# Side-chain changes in a minibinder designed against an ArsR family regulator

The target was an ArsR family transcriptional regulator from Alphaproteobacteria, possibly a single domain of the full protein. The site comprised a largely helical surface near the start of its chain, together with a helix and loop near the end.

Target sequence: MKPTDLTELKTNANVMAARLKMMSHPERLLMLCRMDEGEVSVTELVALTGLSQSSVSQHLAMLREEGVVTIRGEAQTRYYSLKDNVVRQIIHALCDICENSCE

Starting binder sequence: MSEEEREILEDAKLLLRFAARGLSEEEARRFLRRFEREVEEFARELDEAVERGEITSEEAYEILKAYMVVSFLEILREIRRERRRRRRH

Here is the predicted structure of the unmutated complex.
């Protein structure tokens, strides 16, 4: 394997492994599944999870650092959403079952 | 497998178990056992390659990490496909 090929593989695998770690926490996964439906405010995530605002903010900071979510400001409110199509596809595949009510 | 590799494996397993929550317990266990078995078998193959001097331990670690990520995505896709099949009545 050429050094360049190994370097590219290592970089991509490291990023994805870190993202999986961020996703594998129960509260973060709940928040990510909500973001599969669209962008969301911190206040809404606090209500959804029942966590303190500081805990929600800490989880969001971790997700942002690892490139799982992104932030958009509007007036006095910050909105969070899934960062890119790859992340969105993974989260959708994990969470999609919520769309299927037992018929 | 190293501690770091085991953590990645366990994180991936947790996510696959979550993805499989709409399947029967037996189906979910089958996907997770397959994922774990494939990763462990590949890890053993890499260990043997290191012993033969074909790759370094560092190379084996990076290859296994990439394999776990790719395998996770493949199994996730298959779980999603099975969930869609089960929504038929």
């Amino acid at each position: 394997m050429k050094p360049t090929d190994l370097t590219e593989l290592k970089t991509n695998a490291n990023v994805m492994a870190a993202r999986l770690k961020m996703m594998s926490h129960p509260e973060r996964l709940l928040m990510l599944c909500r973001m599969d439906e669209g962008e969301v405010s911190v206040t809404e995530l606090v209500a959804l999870t029942g966590l303190s605002q500081s805990s929600v903010s800490q989880h969001l900071a971790m997700l942002r650092e690892e490139g799982v979510v992104t932030i958009r400001g509007e007036a006095q409110t910050r909105y969070y959403s899934l960062k890119d199509n790859v992340v969105r596809q993974i989260i959708h595949a994990l969470c999609d079952i919520c769309e299927n009510s037992c018929e | 497998m190293s501690e770091e590799e085991r953590e990645i494996l366990e994180d991936a397993k947790l996510l696959l178990r979550f993805a499989a929550r709409g399947l029967s317990e037996e189906e979910a266990r089958r996907f997770l056992r397959r994922f774990e078995r494939e990763v462990e078998e590949f890890a053993r193959e890499l260990d043997e390659a290191v012993e033969r001097g074909e790759i370094t331990s560092e190379e084996a670690y990076e290859i296994l990490k990439a394999y776990m990520v790719v395998s996770f995505l493949e199994i996730l896709r298959e779980i999603r496909r099975e969930r869609r099949r089960r929504r038929r009545h």

The 89-residue minibinder met this site mainly through its helices 1 and 3. Everything said here about binding, structures and outcomes alike, was computed rather than measured. Each variant was made from, and compared with, the best design so far, called the incumbent.

## 1. Gly22 to Phe

The binder's loop residue Gly22, which only grazed the target's Ile97, was changed to Phe. The variant scored above the starting design and became the incumbent. Phe22 made no steady target contact, but the binder's Arg21 gained a hydrogen bond to the backbone of target Cys95, and its Arg83 packed against target Asp96. The benefit may have been indirect, since replacing a flexible glycine can steady a loop and its neighbours.

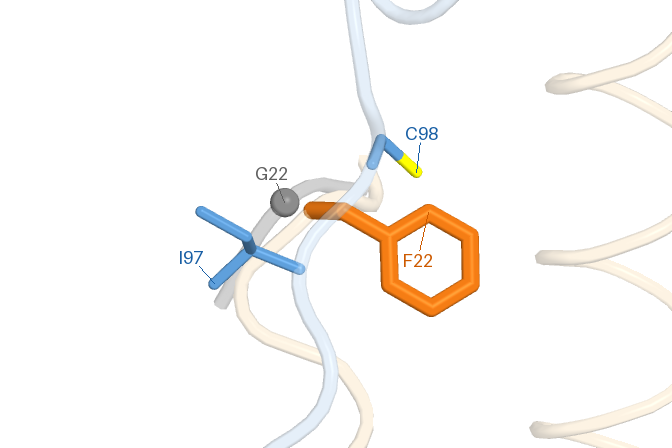
Gly22 to Phe near target Ile97 and Cys98, with the old side chain in gray, the new one in orange and target residues in blue. Throughout, dashed lines are the polar contacts of just the one model drawn; a bond that most other predictions lack is treated as absent in the text.

## 2. Arg21 to Pro and Arg83 to Ala

The binder's Arg21 was changed to Pro and its Arg83 to Ala. The first had hydrogen-bonded to the target backbone at Leu94 and Cys95. The second had bonded to the backbone of Ala93, packed on Asp96 and Ile97, and formed a salt bridge with Asp96.

The result was a far poorer predicted binder and was discarded. The pose shifted, and both new residues merely packed on target Ile97. Arginines can supply hydrogen bonds to the exposed carbonyls at the end of a helix, and losing these probably mattered, although neither change was tested alone.

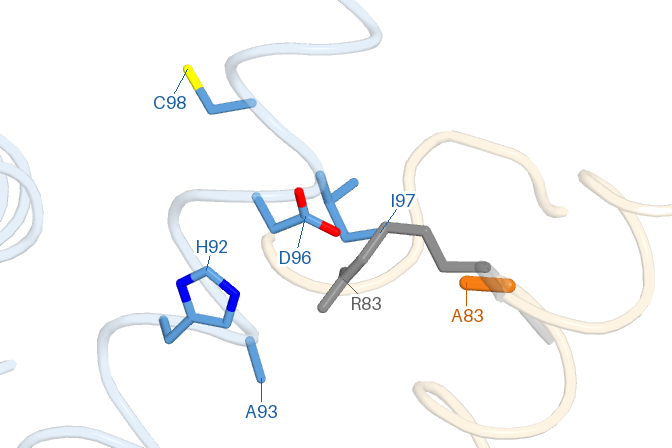
Arg83 to Ala, with target His92, Ala93, Asp96, Ile97 and Cys98.

## 3. Phe18 to Ile and Phe72 to Leu

Two binder aromatics were changed, Phe18 to Ile and Phe72 to Leu. Phe18 in helix 1 had rested on target Leu29, Cys33, Leu94 and Cys95, and Phe72 in helix 3 on Leu20.

This variant scored far below the incumbent. In a shifted pose, both replacements only brushed the target, and the hydrogen bond from binder Asp11 to target Ser24 disappeared. The smaller side chains probably underfilled the hydrophobic surface, though the loss could not be assigned to either one.

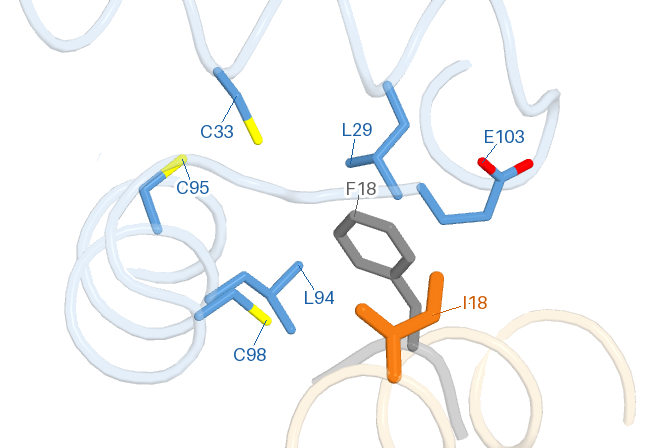
Phe18 to Ile, with target residues including Leu29, Cys33, Leu94 and Cys95.

## 4. Arg80 to Leu

In binder helix 3, Arg80 packed on target Ala93 and was changed to Leu. The score fell far below the incumbent's, and no reliable pose was predicted. That modest contact did not explain so large a loss. A long side chain with a polar tip may have suited the edge of the interface better than a short, branched one.

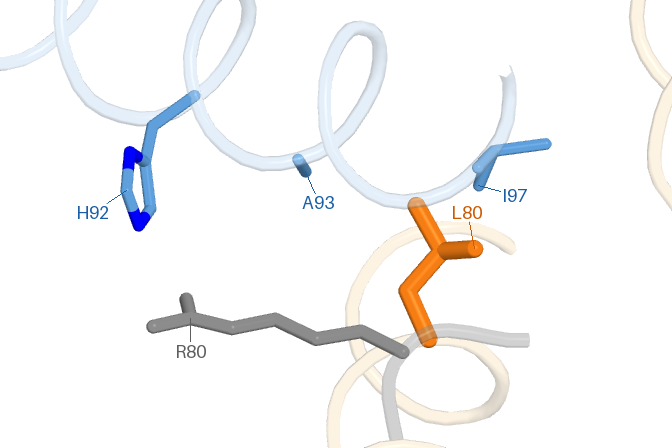
Arg80 to Leu, with target His92, Ala93 and Ile97.

## 5. Leu76 to Lys

One turn earlier, the binder's Leu76 lay against target Ala93 and Leu94. Changing it to Lys gave a much poorer predicted binder, whose placement on the target was uncertain. A charge set against these nonpolar residues would probably have been costly to bury.

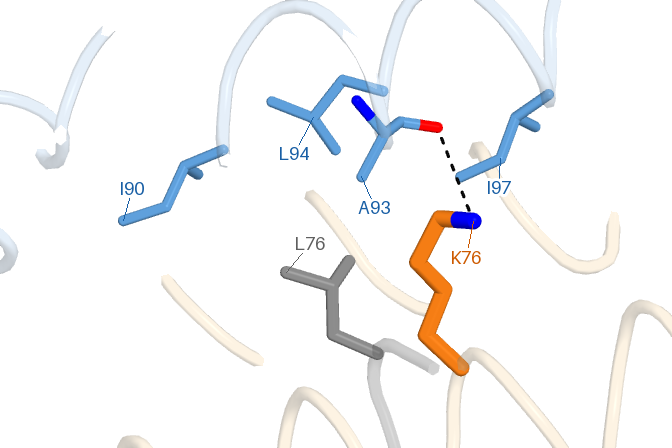
Leu76 to Lys, with target Ile90, Ala93, Leu94 and Ile97.

## 6. Arg21 to Lys and Leu76 to Phe

This variant combined Arg21 to Lys with Leu76 to Phe. The binder's arginine had bonded to the target backbone at Leu94 and Cys95, and its leucine had packed on Ala93 and Leu94.

It scored far below the incumbent and had no dependable pose. Lysine kept the charge but lacked arginine's broad hydrogen-bonding head, while phenylalanine remained hydrophobic but was bulkier. Either could have been responsible. Together with variant 5, the result was consistent with position 76 needing both the size and the nonpolar character of leucine.

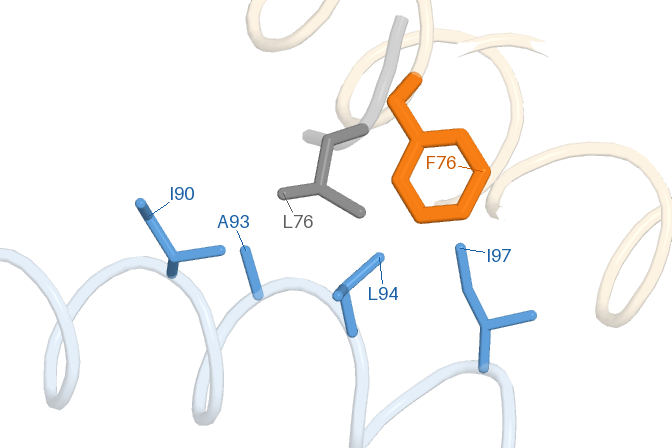
Leu76 to Phe, with target Ile90, Ala93, Leu94 and Ile97.

## 7. Arg87 to Gln

Near the binder's C terminus, Arg87 was changed to Gln. It had formed a salt bridge with target Asp96 and a hydrogen bond to the backbone of Ile97. The variant scored about level with the incumbent, which was retained. Gln87 only skimmed target Glu99, while a salt bridge appeared between binder Glu7 and target Lys21. The arginine's bonds may have contributed little because they lay at an exposed helix end.

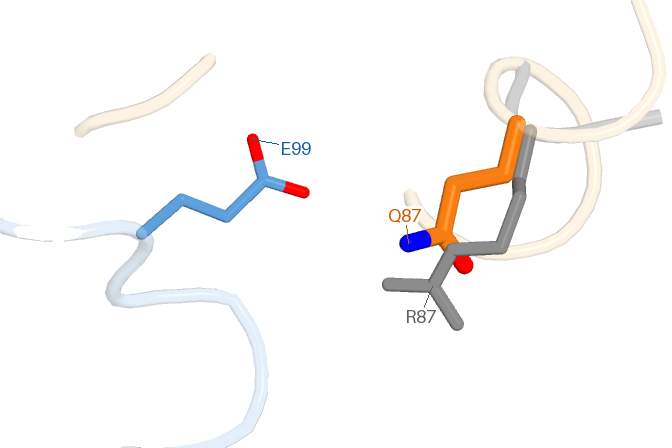
Arg87 to Gln near target Glu99, with the old binder laid onto the new pose.

## 8. Arg86 to Glu

The adjacent binder residue, Arg86, made only slight contact with target Cys102 and was changed to Glu. The score was essentially unchanged, and the incumbent stayed. Glu86 had no steady partner. Binder Phe22 gained packing on target Ile97, while Arg83 lost its packing on Asp96 and Ile97. Tolerance of a reversed charge suggested that position 86 faced mostly solvent.

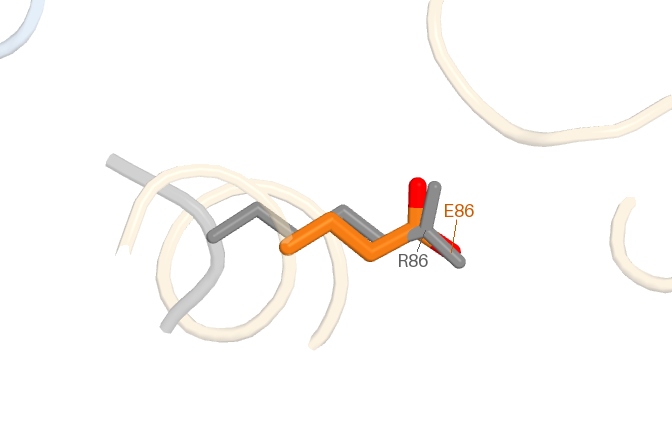
Arg86 to Glu, with the old binder laid onto the new pose and no target residue close enough to be drawn.

## 9. Leu73 to Ser and Arg80 to Trp

Within binder helix 3, Leu73 was changed to Ser and Arg80 to Trp. They had packed on target Ile90 and Ala93, respectively.

The pair made a far poorer predicted binder. Ser73 had no lasting target contact, whereas Trp80 packed on target His92 as well as Ala93. Lost hydrophobic cover over Ile90 was a plausible cause, but replacing Arg80 alone had been damaging in variant 4, so either change or both may have contributed.

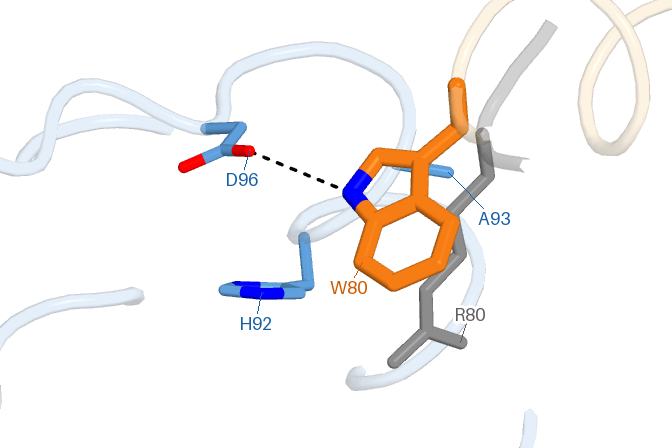
Arg80 to Trp, with target His92, Ala93 and Asp96.

## 10. Asp11 to Met

Asp11 in binder helix 1, which packed on target Lys21 and Ser24 and hydrogen-bonded to the serine, was changed to Met. The variant scored far below the incumbent and could not be placed with confidence. Methionine could offer neither a comparable hydrogen bond nor a negative charge beside the lysine, which probably left this polar patch poorly matched.

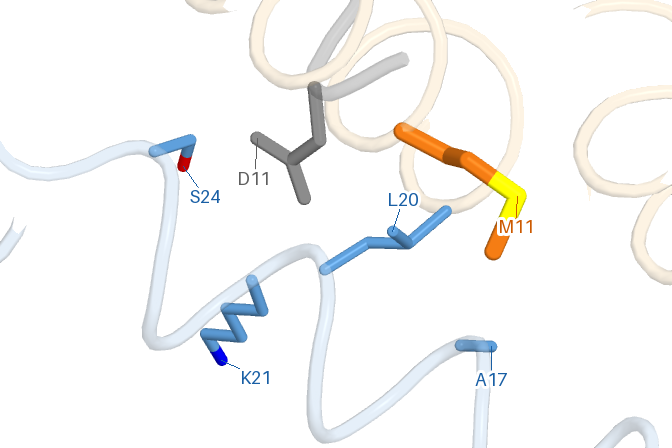
Asp11 to Met, laid onto the earlier design's pose, with target Ala17, Leu20, Lys21 and Ser24.

## 11. Lys65 to Tyr

The binder's Lys65, in helix 3, hydrogen-bonded to target Asn14 and packed against Asn14 and Ala17. With Lys65 changed to Tyr, the design was a much poorer predicted binder, and no trustworthy pose emerged. A flexible lysine could lie along the target helix and still reach the asparagine, which a rigid ring may have been unable to do.

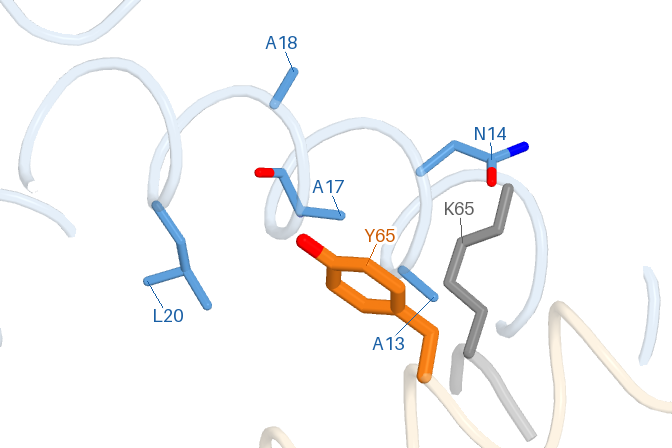
Lys65 to Tyr, laid onto the earlier design's pose, with target residues including Ala13, Asn14 and Ala17.

## 12. Arg87 to Ser

The binder's Arg87, with its salt bridge to target Asp96 and hydrogen bond to the Ile97 backbone, was changed to Ser. The two designs scored about the same, and the incumbent was kept. Ser87 had no steady contact with the target. As in variant 7, the arginine appeared dispensable despite its favorable-looking bonds.

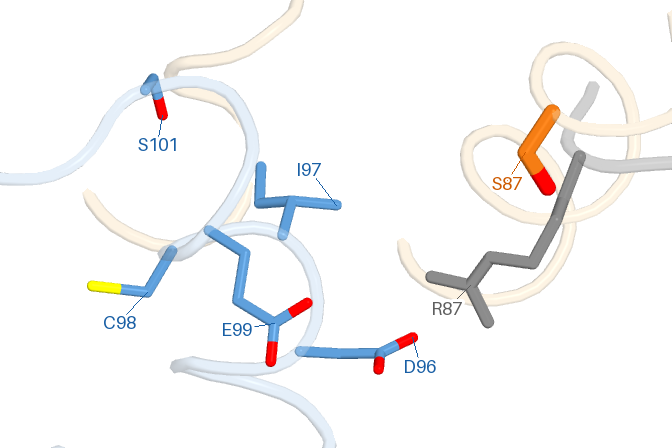
Arg87 to Ser, with target Asp96, Ile97, Cys98, Glu99 and Ser101.

## 13. Leu15 to Phe

Leu15 in binder helix 1 was changed to Phe. It had been nestled among target Leu20, Met23, Ser24, Leu29 and Leu94. This variant fell far below the incumbent in score, with no convincing pose. The leucine probably filled this pocket already, leaving too little room for a ring.

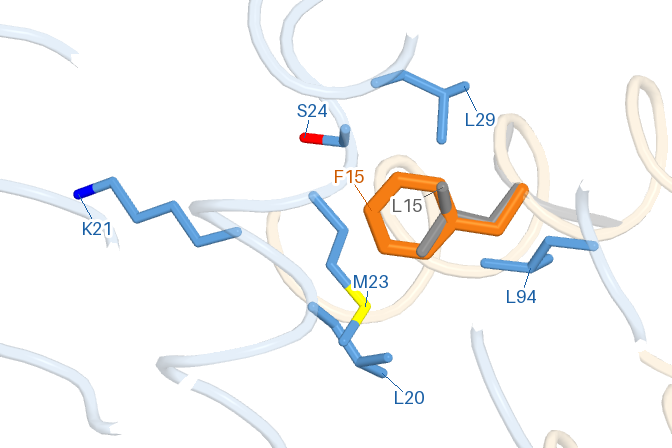
Leu15 to Phe, laid onto the earlier design's pose, with target residues including Leu20, Met23, Ser24, Leu29 and Leu94.

## 14. Leu14 to Thr and Glu62 to Asp

The binder's Leu14 was changed to Thr and its Glu62 to Asp. Leu14 in helix 1 had packed on target Ser24, and Glu62 in helix 3 on target Lys10.

The variant was a better predicted binder and became the incumbent, carrying both changes forward along with Phe22. Thr14 still packed on Ser24. Asp62 kept the contact with Lys10 and added a salt bridge to it, and binder Glu7 paired with target Lys21. The shorter acid may have placed its charge better, and threonine may have suited a polar neighbour, but their contributions were not separated.

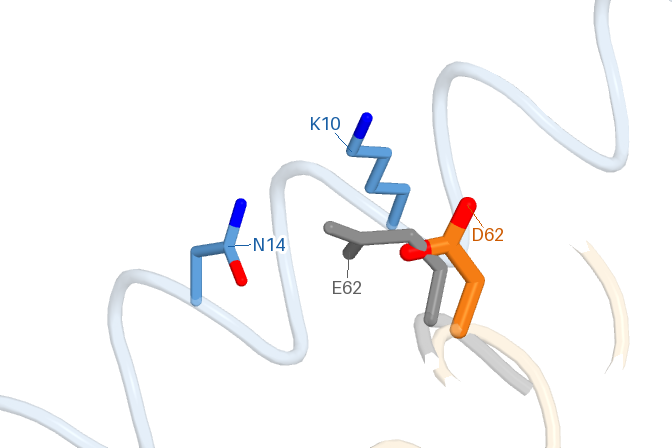
Glu62 to Asp, with target Lys10 and Asn14.

## 15. Ser57 to Pro and Val69 to Ala

In binder helix 3, Ser57 was changed to Pro and Val69 to Ala. The serine had no steady target contact, and the valine packed on target Met16.

The variant scored below the incumbent and was not kept. Pro57 likewise stayed clear of the target, and Ala69 still touched Met16. Binder Leu73 now also reached Met16 and Asp11 reached target Leu20, but the salt bridge from Glu7 to target Lys21 was lost. Thinner packing from alanine or an effect of proline on the helix could each have explained the decline.

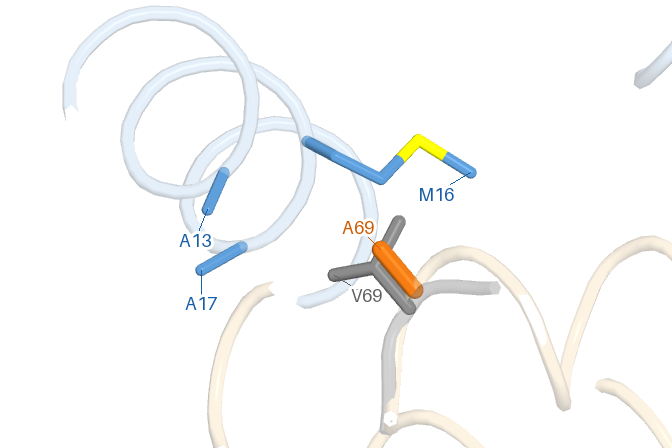
Val69 to Ala, with target Ala13, Met16 and Ala17.

## 16. Ile79 to Met

Ile79, a residue of binder helix 3 without steady target contact, was changed to Met. The outcome was a far poorer predicted binder. Met79 did not engage the target either, and the only contact lost was the packing of binder Arg83 on target Ile97. The contacts did not account for a drop of this size, though packing within the binder may have been disturbed.

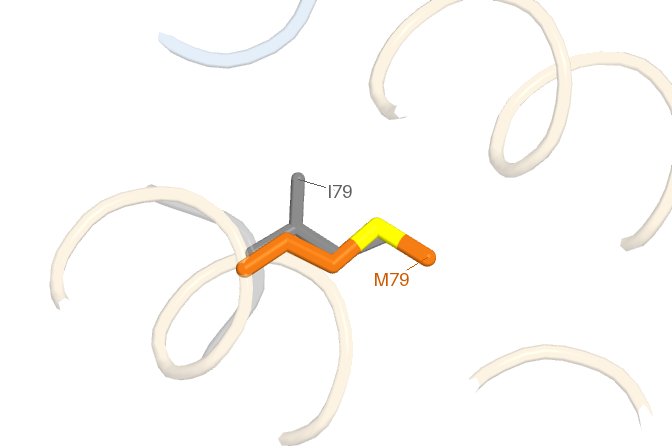
Ile79 to Met, with no target residue close enough to be drawn.

## The final design and what the target wanted

Variant 14 was the best design overall. It carried Leu14 to Thr, Gly22 to Phe and Glu62 to Asp, scored far above the starting design, and had a confidently predicted interface in which Phe22 packed on target Cys98.

Final binder sequence: MSEEEREILEDAKTLLRFAARFLSEEEARRFLRRFEREVEEFARELDEAVERGEITSEEAYDILKAYMVVSFLEILREIRRERRRRRRH

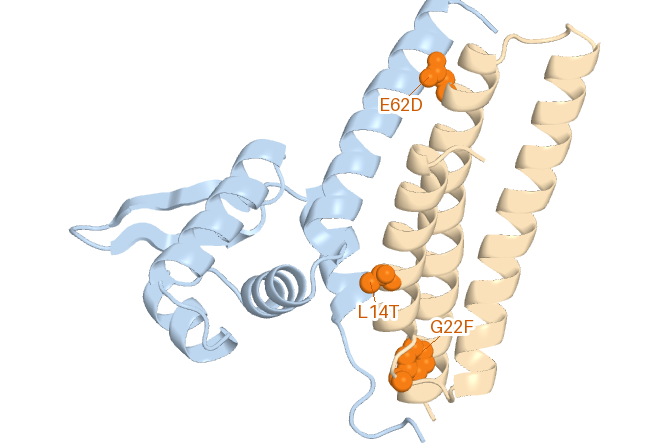
The final complex, with the target in pale blue, the binder in pale orange and the side chains that differ from the start as orange spheres.

The predictions favored a closely fitted hydrophobic centre. Binder Leu15 and Phe18 covered the target patch around Leu29 and Leu94, while Val69, Phe72, Leu73 and Leu76 met target Met16, Leu20, Ile90 and Ala93. Extra bulk at position 15 and charge at 76 were strongly disfavored. Smaller side chains at 18, 69, 72 and 73 also fared poorly, although only in paired changes.

Around this centre, the predictions favored polar partners: binder Asp11 for target Ser24, Lys65 for Asn14 and, as a jointly tested pair, Thr14 beside Ser24 and Asp62 for Lys10. Met at 11 and Tyr at 65 were changes to avoid. Near the target's last helix, the preferred design kept binder Arg21 and Arg83 for backbone hydrogen bonds, again on paired evidence, and Arg80 against Ala93. Phe was favored over Gly at binder position 22 and Ile over Met at 79, possibly through effects on the binder's own structure, whereas positions 86 and 87 tolerated every replacement tried.